Designing a minibinder against an ESX-1 secretion-associated protein

How does a small protein cover a long, mostly helical surface on which oily side chains lie among polar and charged ones? It has to shield the nonpolar groups from water without stranding a charge or forcing atoms together. That was the problem posed by our target, an ESX-1 secretion-associated protein from Micromonospora.

The target had this sequence: MPSIHTASLRRLGEAFAEHSEQLDRDTKRVLLGLTLPSEVFPAYAATAPADYEQVRSGVEDVTVAMGKIFDTIGVALTRVAAHYEEMEEQQGSGFSYRDG

The starting binder, 94 residues long, had this one: MKKELVIADLRILNEFLRNLWNIWKKAKDENDDVEEEDDDDDDEEGKHDKRSEVVEEEDFDRVFGTRFPDLEDQFDKLEDAIKKHKEEEEEEEE

Predicted structure:
Amino acid sequence: MPSIHTASLRRLGEAFAEHSEQLDRDTKRVLLGLTLPSEVFPAYAATAPADYEQVRSGVEDVTVAMGKIFDTIGVALTRVAAHYEEMEEQQGSGFSYRDG
Amino acid sequence: MKKELVIADLRILNEFLRNLWNIWKKAKDENDDVEEEDDDDDDEEGKHDKRSEVVEEEDFDRVFGTRFPDLEDQFDKLEDAIKKHKEEEEEEEE
């Protein structure tokens, strides 16, 4: 059976790992830059500074969770691809020893 | 007015959240494509960790199906509180 299937699994696993790294980078660059001092909030909205920080932090938490999920998927797909390569080697001996 | 800075940043956060949602949907589509192509009945002998290596849709739904809508609701409420309090203030001065 074609190794193209196995290569596609490896490529997909690498894509998920890249997604995880991009999310980690975006968290540190974008979300940290969106912190606001309480001085910029209107005085009549006394709870707004805390509420804003809670929302910003919530977005950060979701981003981190996504990154962990994507990393897990990437590792799993890479392991599946390695397993199929092993199975193909056992079965593909009939095709692979053509010169032998 | 300082509230314009807060609203501008809230818009950036909202766009970031929606971008995360789009990335999540793309990743879910990629994961479903793998499941459709790989799962034949050939792993009868080979009970491996292969089938458990694909993240279940339940994990995607738990993290994103609840947290994203809750965060968007919080965005709306915060923005409304900042905007509507100013409108009430103008009315009272009359």

No assay was run here: all structures and binding outcomes were computed predictions. Each design was made by substitutions in the best binder so far, which we will call the template, and was judged against it.

We begin with p.Asp9His/p.Gly46Leu, which increased predicted affinity. In the binder's first helix, His9 lay against the target's Leu34, Leu36 and Tyr52 just as aspartate had, perhaps suiting that nonpolar setting better for lack of a negative charge. In the second helix, Leu46 reached the target's Val80 and Tyr84, where glycine had made no steady contact. Either could have helped, and both entered the template.

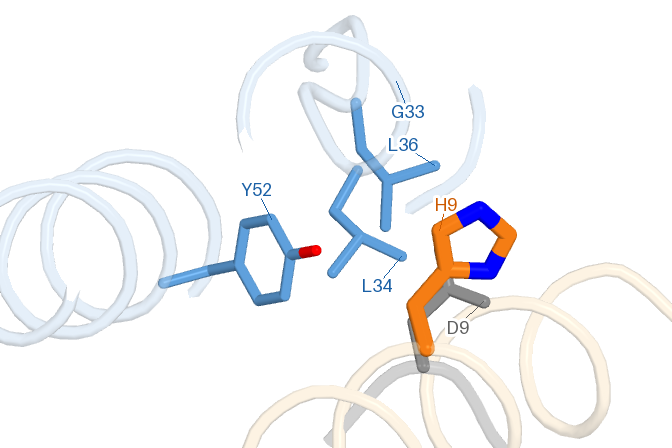
The substitution p.Asp9His, old side chain gray and new one orange, with target residues Gly33, Leu34, Leu36 and Tyr52 in blue. Each close-up shows one of several predicted models, with close polar atoms joined by dashes; the description keeps to bonds found in a majority of the models.

With p.Ala27Trp/p.Gln74Glu, predicted affinity decreased. Ala27 in the binder's first helix had rested on the target's Phe16 and Phe70, and Gln74 in its third helix on target Val55. The new design could not be placed reliably, so crowding by the bulky tryptophan was only a plausible explanation.

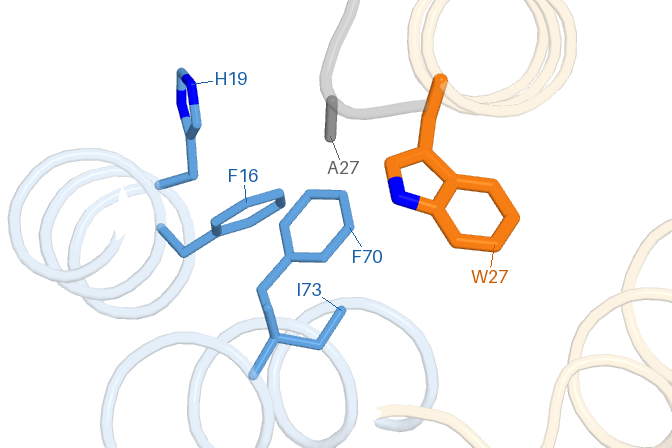
The substitution p.Ala27Trp beside target Phe16, His19, Phe70 and Ile73.

The pair p.Phe64Leu/p.Leu78His decreased predicted affinity sharply and left the binding arrangement uncertain. Both sites lay in the binder's third helix, where Phe64 had covered target Val62 and Met66, and Leu78 had met target Ala48, Asp51 and Tyr52. A smaller side chain at one site or a more polar one at the other may have weakened that packing.

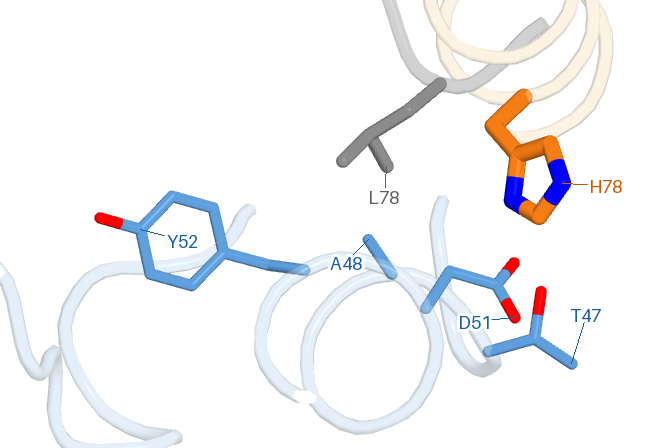
The substitution p.Leu78His, overlaid on the template's pose, with target Thr47, Ala48, Asp51 and Tyr52.

Next came p.Leu20Phe/p.Leu71Ala, and a large decrease in predicted affinity. Leu20 in the binder's first helix had touched target Thr63 and Met66, while Leu71 in the third had covered target Gly58 and Val59. No dependable complex emerged, but the ring may have overfilled one space while alanine left the other empty.

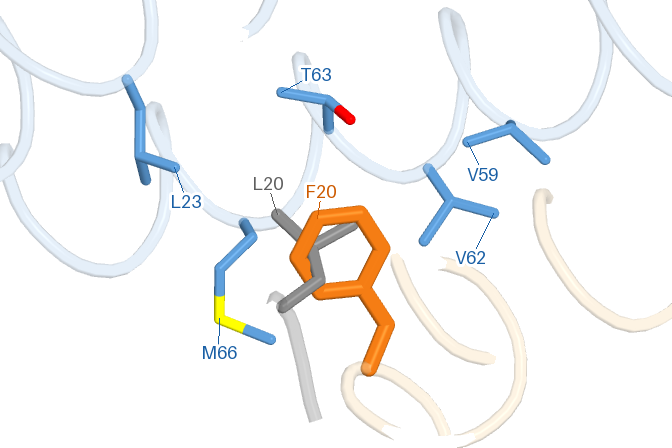
The substitution p.Leu20Phe among target Leu23, Val59, Val62, Thr63 and Met66.

For p.Glu37Tyr/p.Phe60Glu, predicted affinity was about unchanged. The binder's loop residue Tyr37 leaned on target His5, which glutamate had only grazed, and Glu60 in the third helix kept phenylalanine's contact with target Ile69. Elsewhere the first helix gained packing while binder Leu46 lost target Tyr84, so the effects may have cancelled. The template stayed.

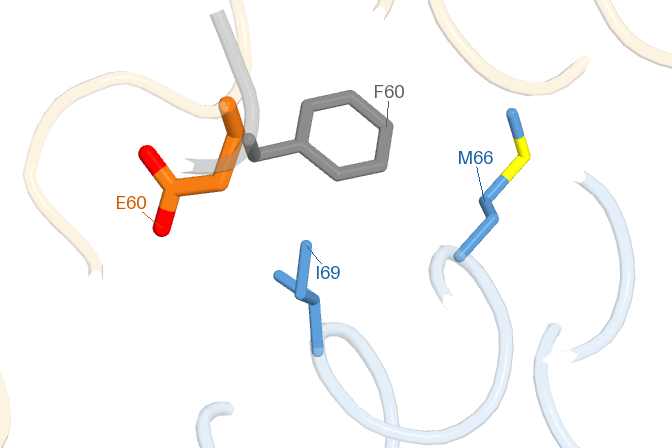
The substitution p.Phe60Glu near target Met66 and Ile69.

The design carrying p.Lys2Asn/p.Glu56Phe showed an increase in predicted affinity. Binder Lys2 had simply rested against target Val40, whereas Asn2 formed a hydrogen bond with it, backbone to backbone, so any role of the side chain was probably indirect. In a binder loop, Glu56 had scarcely reached target Ile69, but Phe56 covered both Ile69 and Ile73, a natural match of ring and hydrocarbon. This became the template.

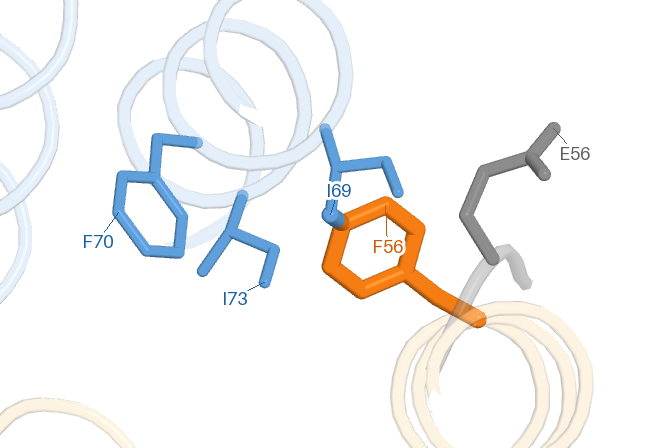
The substitution p.Glu56Phe with target Ile69, Phe70 and Ile73.

Introducing p.Val6Pro/p.Leu13Ala decreased predicted affinity. In the binder's first helix, Pro6 kept valine's contacts with target Val40 and Phe41, but the nearby backbone hydrogen bond from binder Asn2 disappeared. Binder Leu13 had spanned target Leu34, Tyr52 and Arg56, of which alanine reached only Leu34. Lost packing, a backbone constrained by proline, or both could have been responsible.

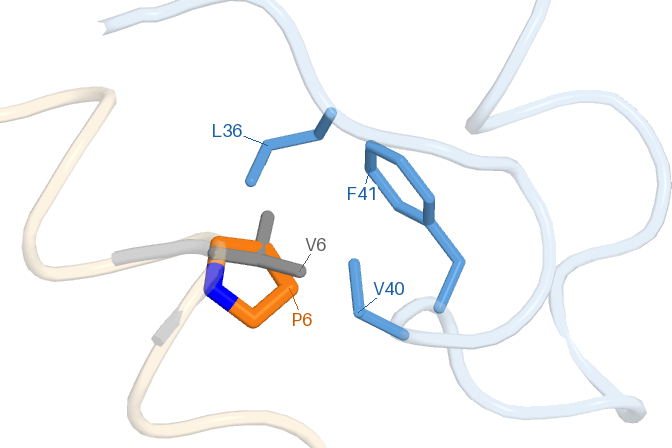
The substitution p.Val6Pro beside target Leu36, Val40 and Phe41.

After p.Ile12Val/p.Glu45Ala, predicted affinity hardly moved. Val12 in the binder's first helix still touched target Leu34, suggesting that a slightly shorter branch sufficed. Ala45 in the second helix gained packing and a backbone hydrogen bond with target Tyr84, where glutamate had had no steady partner. The added contacts brought no evident benefit, and neither substitution was kept.

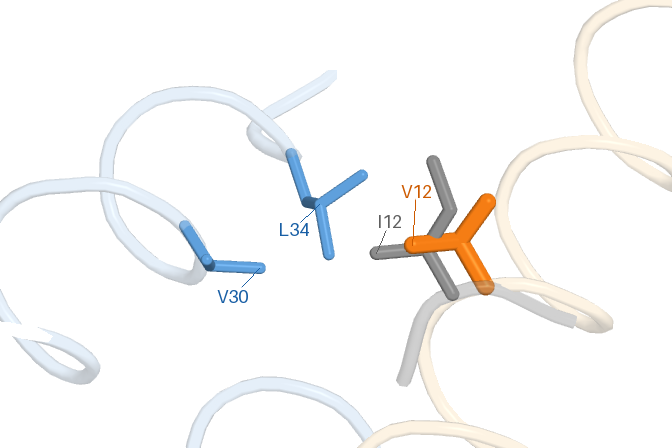
The substitution p.Ile12Val near target Val30 and Leu34.

Then p.Ile23Leu/p.Phe75Leu increased predicted affinity. At position 23 of the binder's first helix, isoleucine had touched target Phe70, and leucine also reached the target's His19 and its own Leu23. The two side chains are the same size, so moving the branch outward may have improved the fit. In the third helix, binder Leu75 kept target Val55 but gave up Val59. Both substitutions were carried forward, their separate effects unknown.

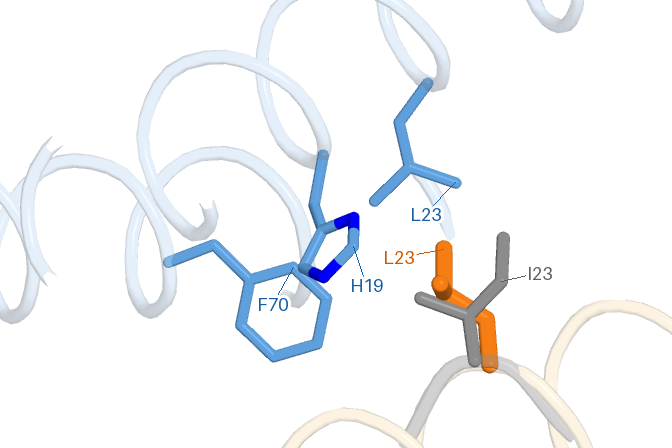
The binder's p.Ile23Leu with the target's His19, Leu23 and Phe70.

With p.Val6Ile/p.Leu10Pro came a steep decrease in predicted affinity. Binder position 6 still met target Val40 and Phe41, and position 10 still met target Tyr52. However, binder Met1 lost target Pro42, and binder Asn2 lost its backbone hydrogen bond. Proline cannot donate a helical hydrogen bond, so it may have distorted the start of the first helix, though the larger isoleucine could also have contributed.

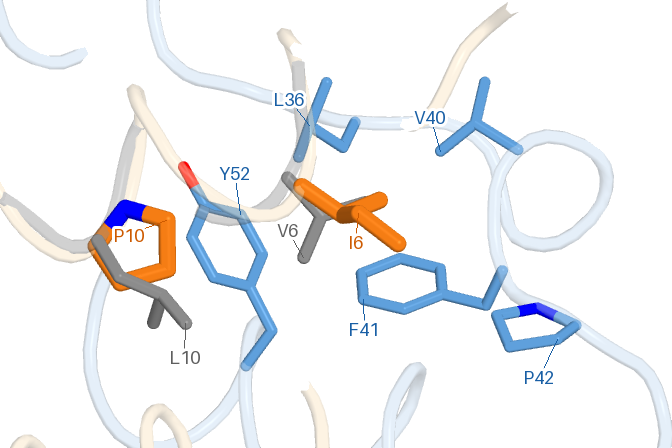
The substitutions p.Val6Ile/p.Leu10Pro with target Leu36, Val40, Phe41, Pro42 and Tyr52.

The combination p.Asp43Glu/p.Glu53Ala increased predicted affinity. Binder loop position 43 only brushed target His83, before and after. In the second helix, Glu53 had touched target Ala76 and Leu77 and hydrogen-bonded to the latter's backbone, while Ala53 kept just the packing on Leu77. Meanwhile, binder Glu36 gained hydrogen bonds to target His5 and Tyr84. Removing a charge from a nonpolar patch may have let this region settle differently. The design became the template.

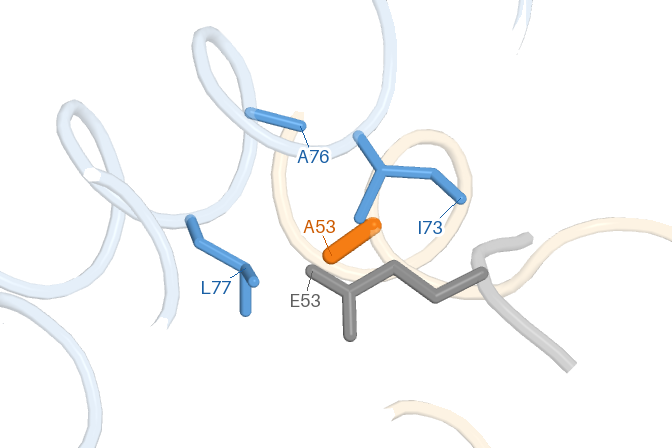
The substitution p.Glu53Ala beside target Ile73, Ala76 and Leu77.

Making p.Val34Gln/p.His85Gln left predicted affinity much as it was. Both were binder loop positions: Gln34 traded valine's contact with target Leu77 for Leu9 and Leu12, and Gln85 found target Tyr44, where the template's histidine had no steady contact. These arrangements seemed roughly equivalent, and the template was retained.

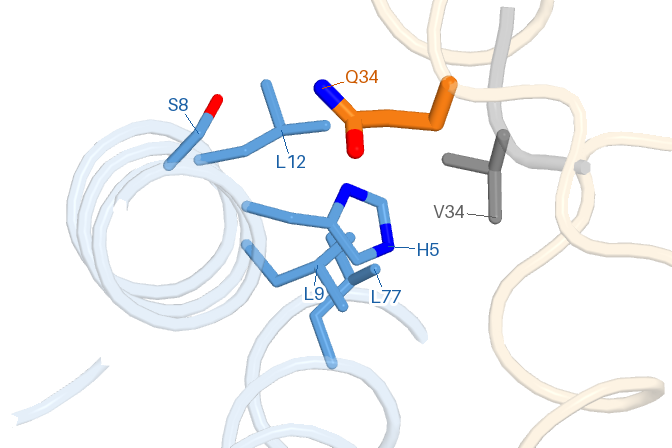
The substitution p.Val34Gln among target His5, Ser8, Leu9, Leu12 and Leu77.

The pair p.Phe64Ile/p.His85Gln made little difference to predicted affinity. Binder Ile64 touched target Ala65 in place of Val62 and Met66, and this time Gln85 had no lasting partner. Although not adopted, this design suggested that the ring at binder position 64 was dispensable, making p.Leu78His the likelier cause of the earlier loss with p.Phe64Leu.

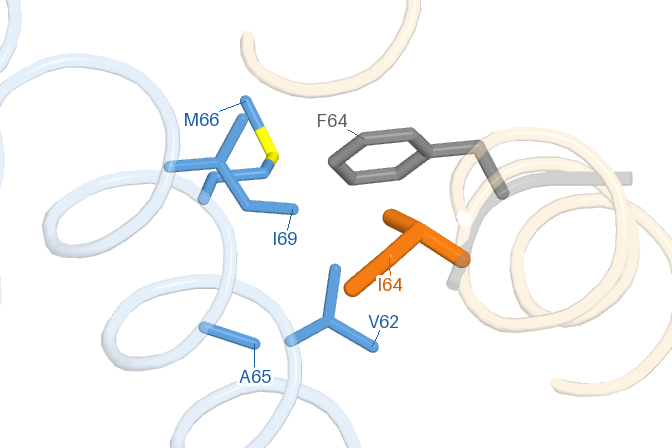
The substitution p.Phe64Ile with target Val62, Ala65, Met66 and Ile69.

For p.Leu13Ser/p.Arg67Phe, predicted affinity decreased greatly, and the binder had no trustworthy placement. Its Leu13 had nestled among target Leu34, Tyr52, Arg56 and Val59, and its Arg67, in the third helix, had lain on target Val62. Small, polar serine probably filled leucine's space poorly, as alanine had, although neither was tried alone.

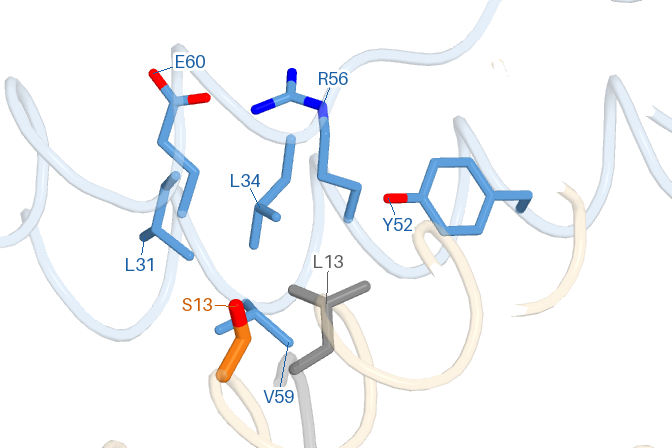
The substitution p.Leu13Ser, overlaid on the template's pose, with target Leu31, Leu34, Tyr52, Arg56, Val59 and Glu60.

With p.Ala27Gly/p.Arg67Lys, predicted affinity held roughly steady, and the template stood. Binder Gly27 largely withdrew from target Phe16 and Phe70, while binder Trp24 picked up target Met66 and Phe70, perhaps compensating. Lys67, long and positive like arginine, preserved the binder's contact with target Val62. Position 27 seemed to tolerate shrinking better than growing.

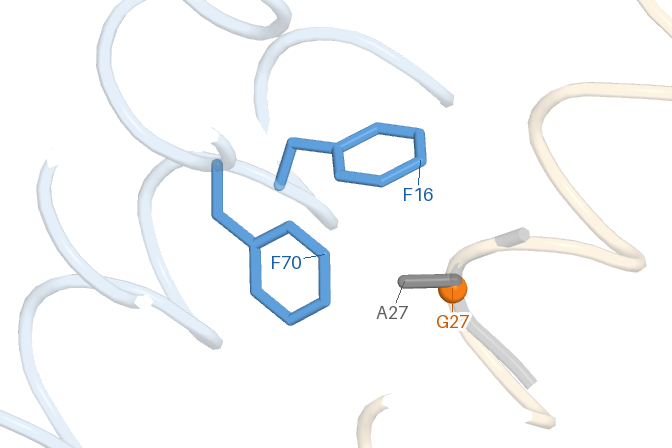
The substitution p.Ala27Gly near target Phe16 and Phe70.

The substitutions p.Phe16Asp/p.Lys84Ile produced a large decrease in predicted affinity. The binder's Phe16, midway along its first helix, had spread across target Asp26, Val30, Leu31, Val59 and Thr63. Aspartate held none of these, and the binder shifted on the target. Because binder loop position 84 made no steady contact in either form, the likelier cause was replacing the ring with a charge in a largely oily site beside another aspartate.

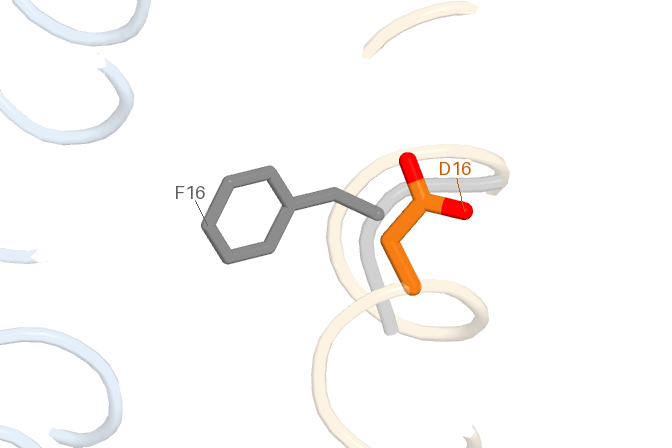
The substitution p.Phe16Asp, with the template overlaid on this design's pose and no target residue near enough to draw.

Under p.Glu30Lys/p.Gln74Ala, predicted affinity stayed about level. Lys30 in the binder's first helix kept glutamate's contact with target Leu12 but lost target Phe16, and binder Ala74 only skimmed target Val55, which binder Leu71 now reached. Neither original side chain appeared essential, but the template was not replaced.

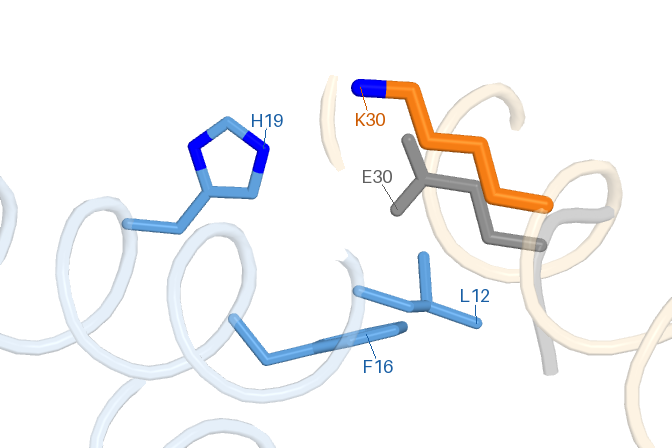
The substitution p.Glu30Lys beside target Leu12, Phe16 and His19.

The design with p.Leu20Met/p.Glu35Ile decreased predicted affinity markedly and gave no reliable complex. Binder Leu20 had sat against target Thr63 and Met66, whereas the binder's loop residue Glu35 had no steady partner. Together with the phenylalanine result, this hinted that position 20 needed leucine's shape as well as its oiliness, though both designs carried another substitution.

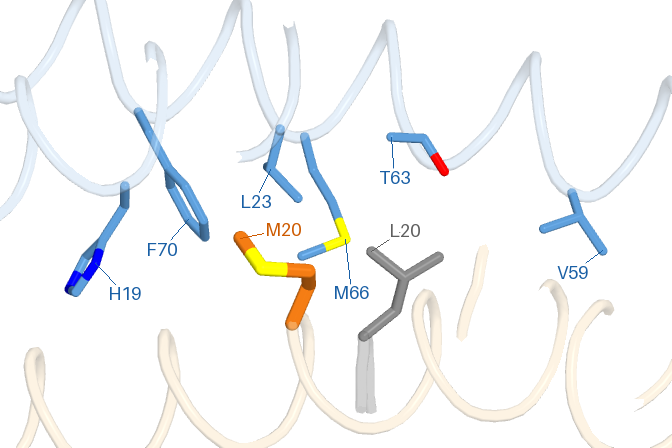
The substitution p.Leu20Met, overlaid on the template's pose, with target His19, Leu23, Val59, Thr63, Met66 and Phe70.

On introducing p.Ile12Pro/p.Thr66Asn, predicted affinity decreased sharply. Binder Ile12 had touched target Leu34, while Thr66 in the binder's third helix had made no consistent contact. The new complex was too uncertain to inspect, but valine had been tolerated at position 12, so disruption of the helix by proline was a reasonable suspicion.

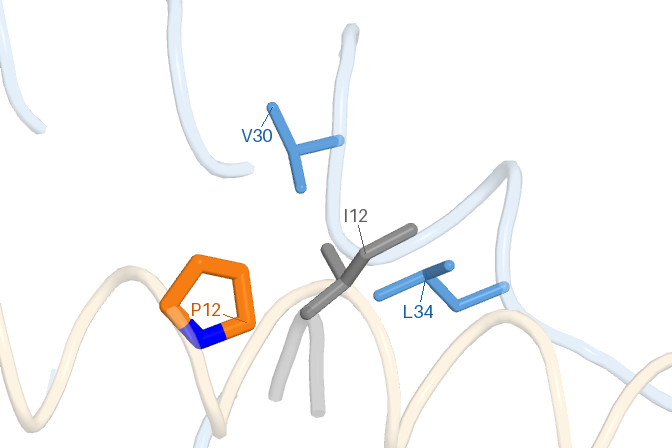
The substitution p.Ile12Pro, overlaid on the template's pose, with target Val30 and Leu34.

The best design overall therefore combined p.Lys2Asn/p.Asp9His/p.Ile23Leu/p.Asp43Glu/p.Gly46Leu/p.Glu53Ala/p.Glu56Phe/p.Phe75Leu. Its predicted affinity was far above that of the starting binder, and its interface was modelled with confidence.

Its sequence was: MNKELVIAHLRILNEFLRNLWNLWKKAKDENDDVEEEDDDDDEEELKHDKRSAVVFEEDFDRVFGTRFPDLEDQLDKLEDAIKKHKEEEEEEEE

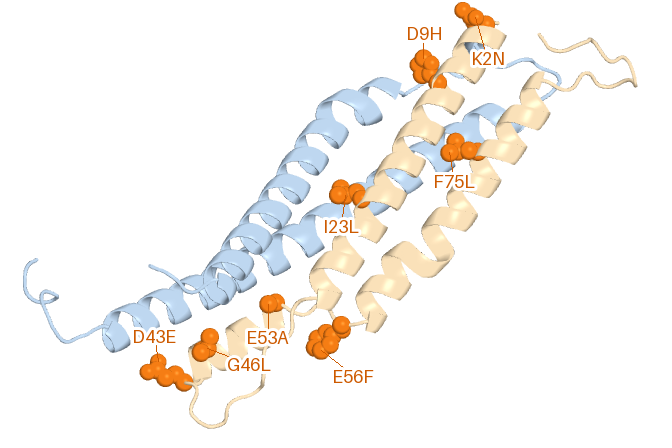
The whole final complex, with the target pale blue, the binder pale orange and side chains that differ from the start as orange spheres.

So what did this target want from a binder? The predictions favored an unbroken first helix with a nonpolar face, although substitutions always came in pairs, so each residue's role remained an inference. At its heart were the binder's Leu13, against target Leu34, Tyr52, Arg56 and Val59; an aromatic Phe16, beside target Val30 and Leu31; and Leu20, on target Thr63 and Met66. Around them, the favored binder had histidine at 9, leucine at 23 and a small residue at 27, with a backbone hydrogen bond from Asn2 to target Val40.

Further along the binder, the predictions favored leucine at 46 and alanine at 53, facing target Val80 and Leu77, and retained leucines at 71 and 78 in the third helix. Binder Phe56 arrived with a gain but was not among the final contacts, and positions 30, 34, 60, 64, 74 and 85 allowed some latitude. What the predictions advised against was proline in the binder's first helix, small or polar replacements for its central hydrophobic residues, a different shape at 20, and bulk at 27.